Designing a minibinder against a P27 family phage terminase small subunit

The target is a P27 family phage terminase small subunit from an unclassified Pseudarthrobacter.

Target sequence: MTKVRAPSGLNARGKAFWALITEGFELDSAELEVLKEACRTLDEIDALKAAADEHGPMVKGSTGQLVVNPALLEVRQARAAFERMVKALALPSEDDEHQTAAERSISEDASKAAQARWGKRASGG

Starting binder: SEKEEVKRIFLKAIRVLTKYEVTDDLKEFKKNARKLLKEAKKKVKKMSKKNAQKVADYVGFAFSLILPEDELKKMMGDLVKAAEEQ

The two are predicted to dock like this:
Amino acid sequence: MTKVRAPSGLNARGKAFWALITEGFELDSAELEVLKEACRTLDEIDALKAAADEHGPMVKGSTGQLVVNPALLEVRQARAAFERMVKALALPSEDDEHQTAAERSISEDASKAAQARWGKRASGG
Amino acid sequence: SEKEEVKRIFLKAIRVLTKYEVTDDLKEFKKNARKLLKEAKKKVKKMSKKNAQKVADYVGFAFSLILPEDELKKMMGDLVKAAEEQ
Repeated sequence: MTKVRAPSGLNARGKAFWALITEGFELDSAELEVLKEACRTLDEIDALKAAADEHGPMVKGSTGQLVVNPALLEVRQARAAFERMVKALALPSEDDEHQTAAERSISEDASKAAQARWGKRASGG
Repeated sequence: SEKEEVKRIFLKAIRVLTKYEVTDDLKEFKKNARKLLKEAKKKVKKMSKKNAQKVADYVGFAFSLILPEDELKKMMGDLVKAAEEQ
């Protein structure tokens, strides 16, 4: 039961994605490890984007020359990694023609979790 | 079946979400979200109330990761109303 608890150290984006996937789908222990890495990757993307925004697309290299901000290069790699992990979890992706996502089972408890996080606000308000 | 249709709509909502995470394009996200919501509204009218509410709950949950509460409520309004009328 508590095996779906979020890993420590996740930030807002990682926690939100963890909750959505673990409450929406049934995952085994190997899949939960992949999901953990996907959630950390989302947090990494946010951090890299923030660093890129702060310093701009070009920064000074070791000799004072302008070079591309390494955070921009890293964010591209992180997005590619995230996309691969989504595919490994059989979640929908841009390149998926609906095949892998259709085979994933929806959790019996997903409705309760969605209702707790969204449904009360929608119906109550 | 209705259960399969609920699953398809939820997975489409996940697709809209994950595409946004890769592209970082909020305008594209909103366009795709509105398109899915229009499809979902049509589908829930053919469902039991229980399943129609599941669709609204799941889609709202997925989109809540991106949209602030006030914008989410506005965007979800027609679907929530359609689900309640079942």

Every structure and binding outcome here comes from computation, and none has been measured.

What happens when the starting binder, our first incumbent, takes the swaps K7V, Y58M and E84N?

Prediction: Computed binding goes down. Binder Lys7 had hydrogen bonds to the backbone of target Ala102 and Arg104, while binder Tyr58 lay against target Ile106, Ala110, Ser111 and Ala114. The binder now docks differently, with both replacements meeting target Phe25 instead. Its position 84 makes no lasting contact either way.

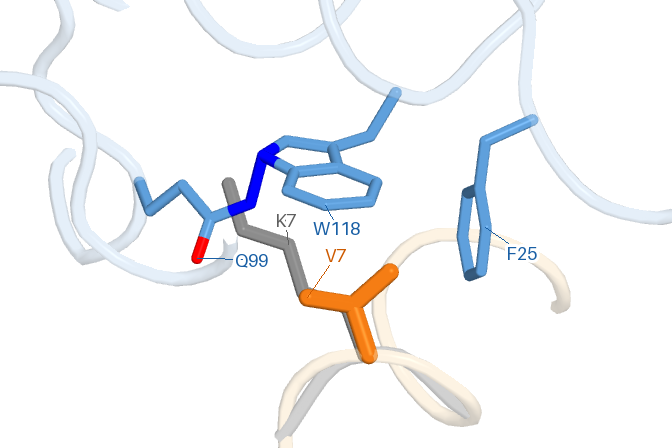
K7V near target Phe25, Gln99 and Trp118, with the old binder laid onto the new pose, the old side chain gray, the new one orange and target residues blue. Only one of the repeated predictions is pictured each time, with dashes for its possible hydrogen bonds; only those that persist from model to model count as bonds in the text.

What about T18I alone, in the binder's first helix?

Prediction: The variant scores below the incumbent. Isoleucine touches target Phe17 and Val86 just as threonine does, so these contacts do not explain the drop. Among the changes elsewhere, binder Phe10 leaves target Phe25 and binder Leu65 leaves target Phe17.

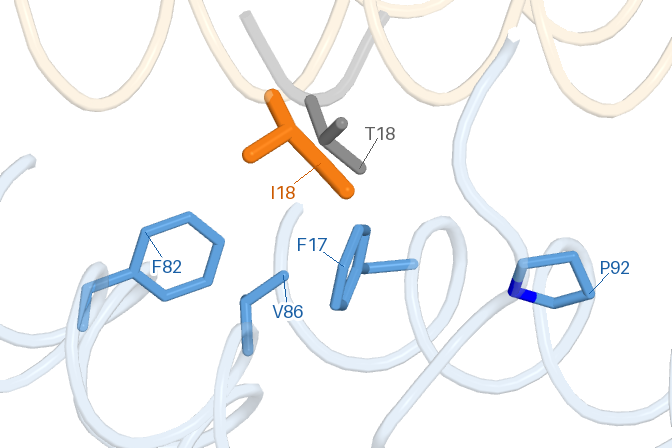
T18I beside target Phe17, Phe82, Val86 and Pro92.

How do R15E, E21Y and D24S fare together?

Prediction: This step is predicted to be damaging. Binder Glu21 gives up its salt bridge to target Arg13, binder Asp24 its bridges to target Lys49 and Arg79, and position 15 its contact with target Pro92. The pose changes. Lost charge pairing is a plausible cause, though no swap is isolated.

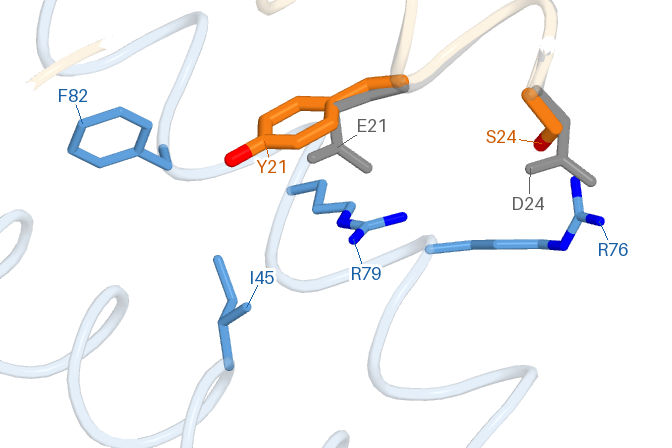
E21Y and D24S near target Ile45, Arg76, Arg79 and Phe82, with the old binder laid onto the new pose.

What does reversing a charge in the third helix with D57R do?

Prediction: We expect a weaker binder. Aspartate rests against target Gln115, whereas arginine finds no steady partner. The binder shifts, and its Lys7 loses contact with target Ala102 and Ile106, suggesting that the disturbance reaches the first helix.

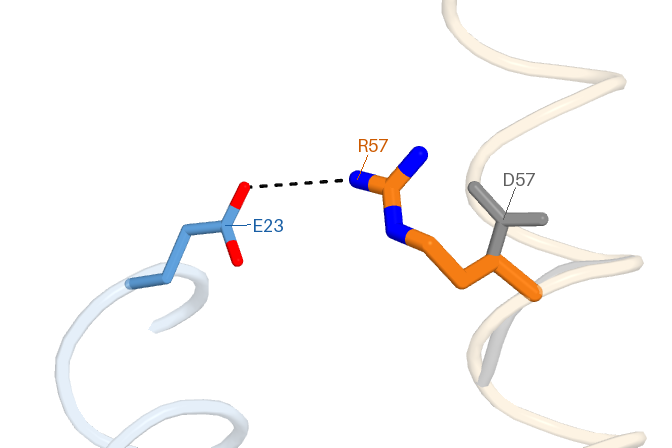
D57R near target Glu23, with the old binder laid onto the new pose.

And D24E, in the loop after the first helix?

Prediction: Computed binding falls. The variant cannot be placed reliably on the target. Glutamate keeps the charge but adds a methylene, so the salt bridges to target Lys49 and Arg79 may depend on aspartate's shorter reach.

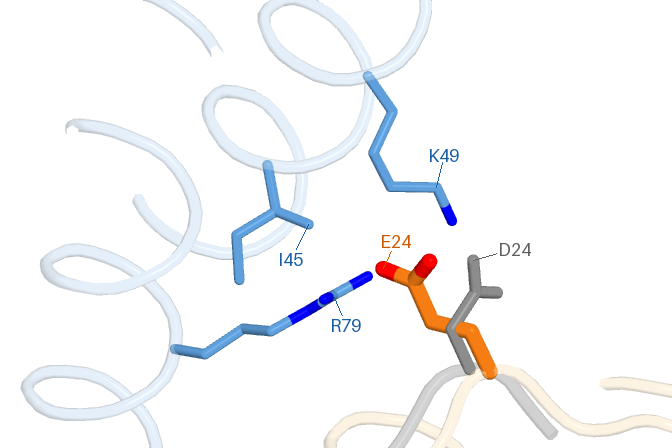
D24E laid onto the earlier pose, near target Ile45, Lys49 and Arg79.

What follows from R15K, E21F and E84D?

Prediction: Computed binding goes up, and this becomes the incumbent. Binder Phe21 forgoes the salt bridge but still touches target Arg13, Leu42 and Phe82, and adds target Phe17. An aromatic ring plausibly suits this largely nonpolar pocket. Binder Lys15 keeps the contact with target Pro92, and binder Asp84 has no steady partner. The contacts point to E21F, but the three swaps share the credit and all carry forward.

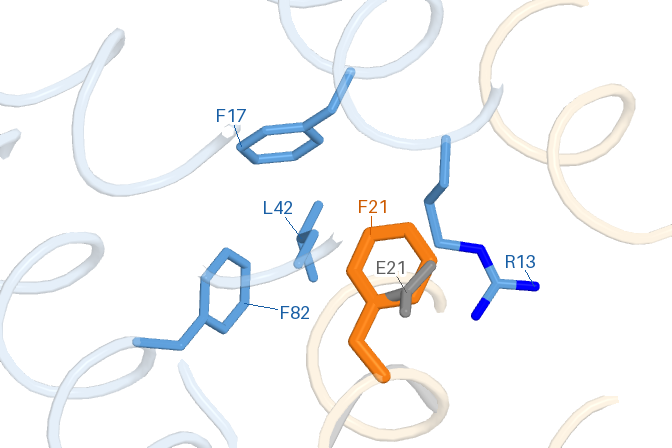
E21F among target Arg13, Phe17, Leu42 and Phe82.

How does T18I behave on this new incumbent?

Prediction: It is predicted to destabilize the complex greatly. Here binder Thr18 touches target Phe17, Phe82 and Val86 and hydrogen bonds to the backbone of target Pro92. Isoleucine retains only Val86. The missing hydroxyl may explain the larger penalty, though not the earlier one, when that bond was absent. Both times, binder Phe10 loses target Phe25.

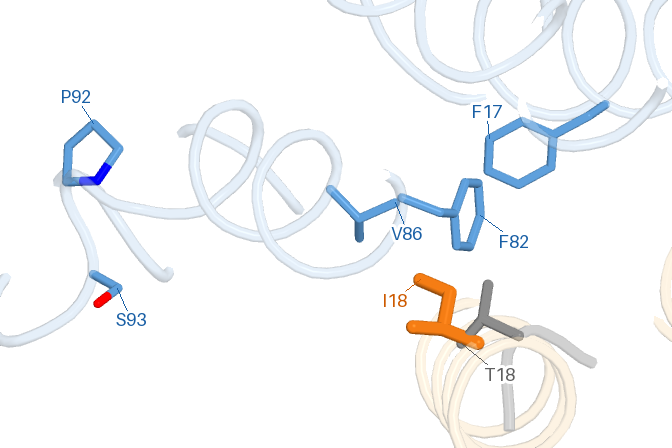
T18I with target Phe17, Phe82, Val86, Pro92 and Ser93.

Suppose T18I comes with V22A and E69K?

Prediction: The combination scores far below the incumbent. Beforehand, binder Val22 hydrogen bonds through its backbone to target Arg79, and binder Glu69 only grazes target Gly119. No dependable pose emerges afterward. T18I may be enough to account for the loss, and its companions do not rescue it.

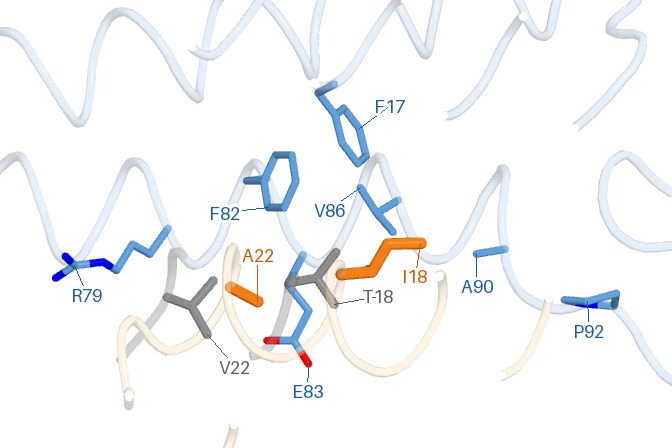
T18I and V22A near target Phe17, Arg79, Phe82, Glu83 and Val86.

What is the effect of L17S, in the first helix?

Prediction: The variant is expected to be a weaker binder. Leucine leans on the ring of target Phe17, while the small, polar serine holds no lasting contact. The pose shifts and binder Ile14 loses target Phe25. New contacts from binder Lys7 and Leu11 apparently do not compensate.

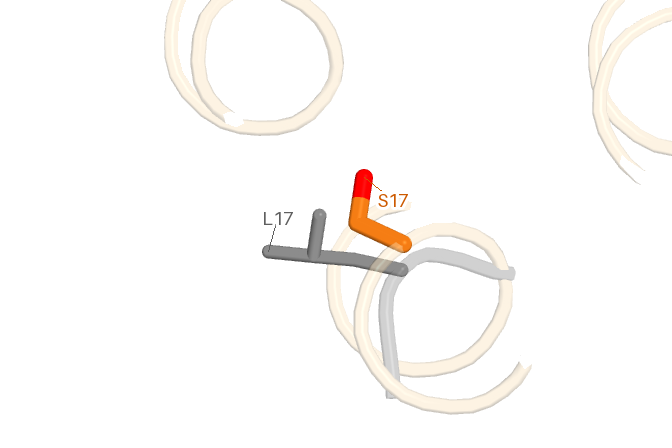
L17S with the old binder laid onto the new pose and no target residue close enough to draw.

How about L17A, together with K3E and A40T?

Prediction: Computed binding drops. Alanine also fails to reach target Phe17, binder Lys3's salt bridge to target Glu108 disappears, and the binder docks differently. Its position 40 stays out of steady contact. Both replacements of binder Leu17 suggest a need for nonpolar bulk, although K3E clouds this comparison.

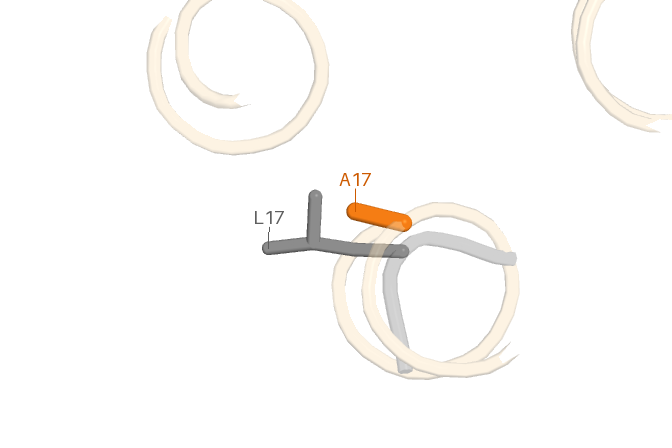
L17A with the old binder laid onto the new pose and no target residue within drawing range.

What does A62Y do in the third helix?

Prediction: The swap is predicted to be severely damaging. Alanine sits against target Leu20, and with tyrosine the binder has no trustworthy placement. The ring probably needs more room than this spot offers.

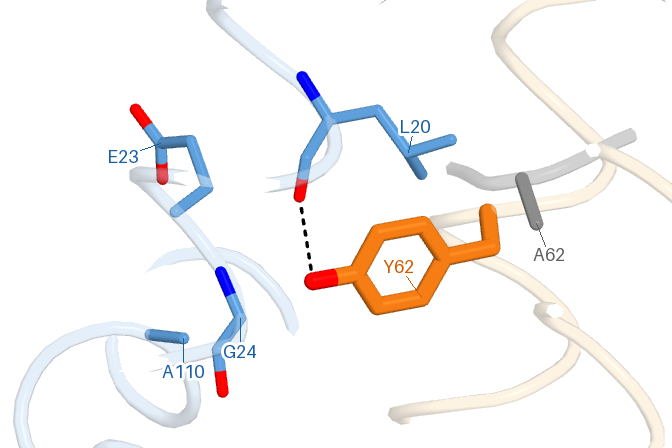
A62Y near target Leu20, Glu23, Gly24 and Ala110.

What if F21H exchanges one ring for another?

Prediction: Computed binding goes down sharply. Phenylalanine nestles among target Arg13, Phe17, Leu42 and Phe82, while the histidine variant yields no convincing complex. Histidine is smaller and more polar, so this single swap suggests that the pocket favors a hydrophobic ring.

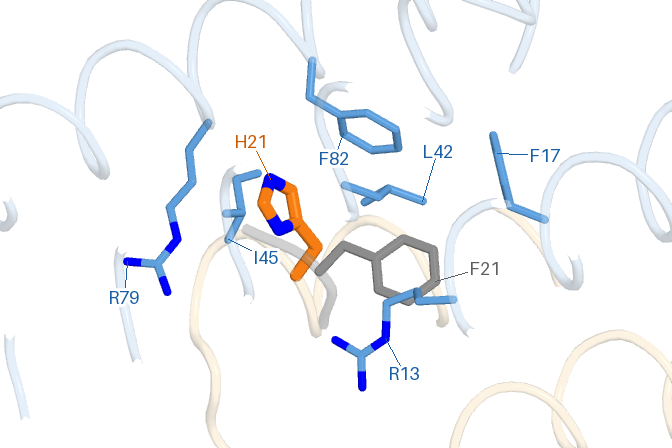
F21H laid onto the earlier pose, among target Arg13, Phe17, Leu42 and Phe82.

Where do K7M, D57A and F61V lead?

Prediction: They are predicted to be tolerated, with no real change, so the incumbent stays. Binder Met7 trades lysine's hydrogen bonds for contact with target Phe25. Binder Ala57 leaves target Gln115, and binder Val61 merely brushes target Leu20 and Trp118. In the shifted pose, binder Ile14 gains target Ile21 and binder Val22 gains target Glu83, perhaps offsetting the losses.

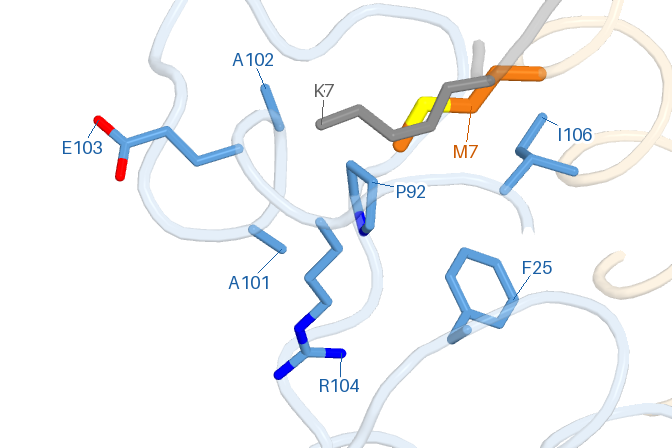
K7M near target Phe25, Ala102, Arg104 and Ile106.

What should we expect from V22D, A56M and S64K?

Prediction: This step is predicted to destabilize the complex heavily. In the incumbent, the backbone of binder Val22 bonds to target Arg79, while binder Ala56 and Ser64 skim target Trp118. The variant has no reliable pose. Repulsion between the new aspartate and target Glu83 is possible, as is crowding near Trp118, but the cause is unresolved.

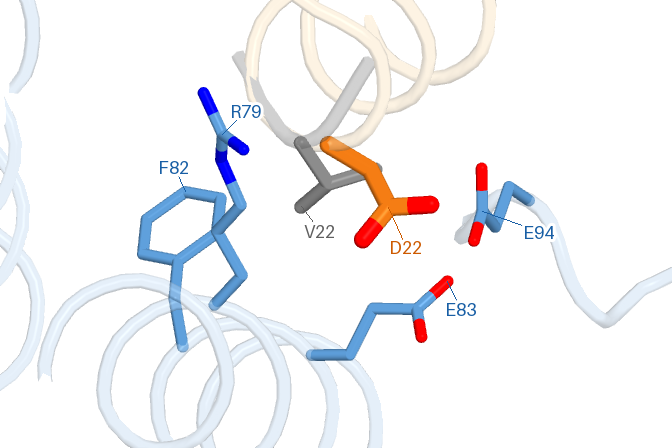
V22D laid onto the earlier pose, near target Arg79, Phe82, Glu83 and Glu94.

How does the binder respond to F10W, D57H and F61L?

Prediction: It scores about level with the incumbent, which is retained. Binder Trp10 keeps phenylalanine's contacts with target Leu20, Gly24 and Phe25. Binder His57 hydrogen bonds to target Glu23 and meets target Ala110, Ala113 and Ala114, while binder Leu61 holds only target Leu20. Binder Leu17 and Thr18 both lose target Phe17, so gains and losses may cancel.

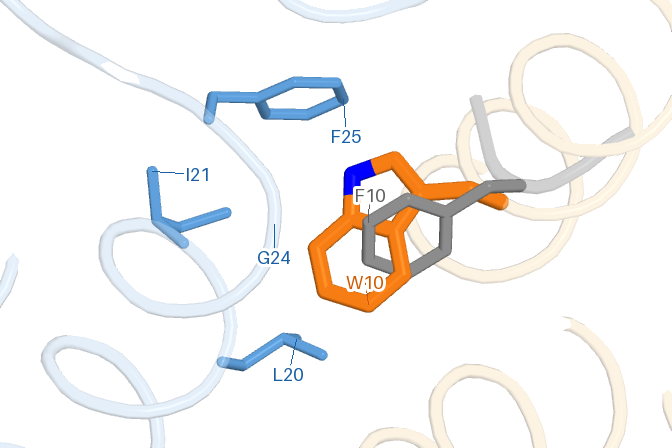
F10W beside target Leu20, Ile21, Gly24 and Phe25.

What comes of K7R, which keeps the positive charge?

Prediction: The swap is predicted to be advantageous, and it carries forward into a new incumbent. Arginine stays against target Ile106 but drops the hydrogen bonds to the backbone of target Ala102 and Arg104, so its own contacts do not explain the gain. The benefit may be indirect. Although some contacts lapse elsewhere, binder Val6 reaches target Ile106, binder Ile14 reaches target Ile21, and binder Tyr58 hydrogen bonds to the backbone of target Leu20.

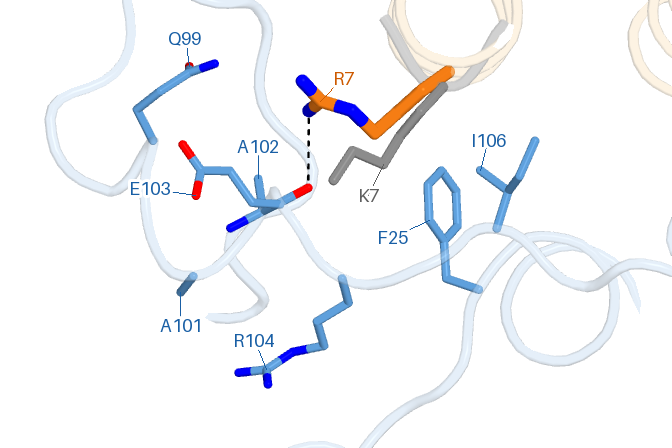
K7R near target Phe25, Ala102, Arg104 and Ile106.

And if this incumbent takes L17S, T18I and E69K?

Prediction: The result is expected to be a weaker binder. Binder Ser17 loses target Phe17, binder Ile18 keeps threonine's partners and adds target Leu91, and position 69 remains peripheral. The pose shifts, undoing the contacts that binder Val6, Ile14 and Tyr58 gained with K7R. No single swap can be blamed.

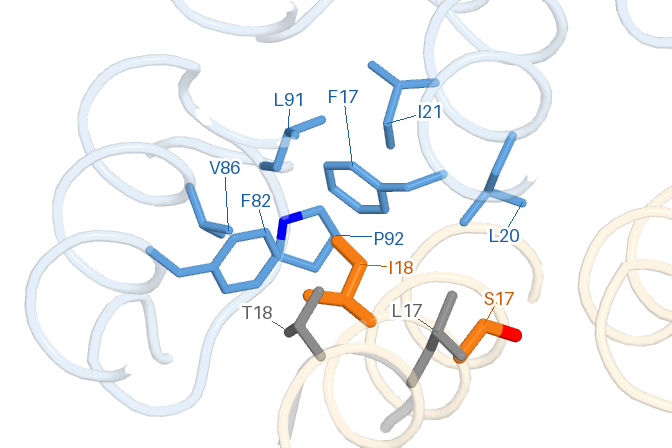
T18I and L17S near target Phe17, Leu20, Phe82, Val86 and Leu91.

The best design overall carries K7R, R15K, E21F and E84D. It scores far above the start, and its interface is predicted with confidence.

Final binder: SEKEEVRRIFLKAIKVLTKYFVTDDLKEFKKNARKLLKEAKKKVKKMSKKNAQKVADYVGFAFSLILPEDELKKMMGDLVKAADEQ

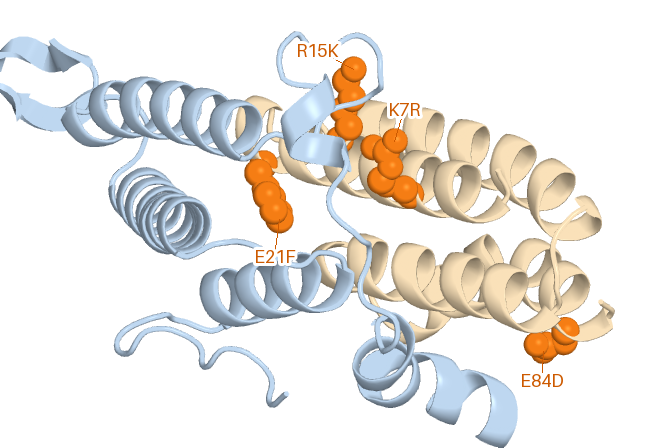
The whole final complex, with the target pale blue, the binder pale orange and side chains that differ from the start as orange spheres.

So what does this target want from a binder? The predictions favor a largely hydrophobic face on the first helix. Binder Phe21 fills the pocket formed by target Arg13, Phe17, Leu42 and Phe82, and binder Leu17 and Thr18 also cover Phe17. Binder Phe10, Leu11 and Ile14 gather around target Phe25. At binder position 7, beside target Ile106, arginine is favored over lysine, and in the loop the short, acidic Asp24 pairs with target Lys49 and Arg79.

On the third helix, the predictions favor a small residue such as Ala62 against target Leu20, which binder Tyr58 and Phe61 also touch. The fourth helix lays nonpolar Leu72, Met76 and Val80 against target Trp118, though no swap tests them. Binder positions 10, 57 and 61 accept some changes, at least in combination.

The predictions argue against a small residue at binder position 17, isoleucine at 18, histidine at 21, a longer acid at 24, arginine at 57 and a bulky ring at 62.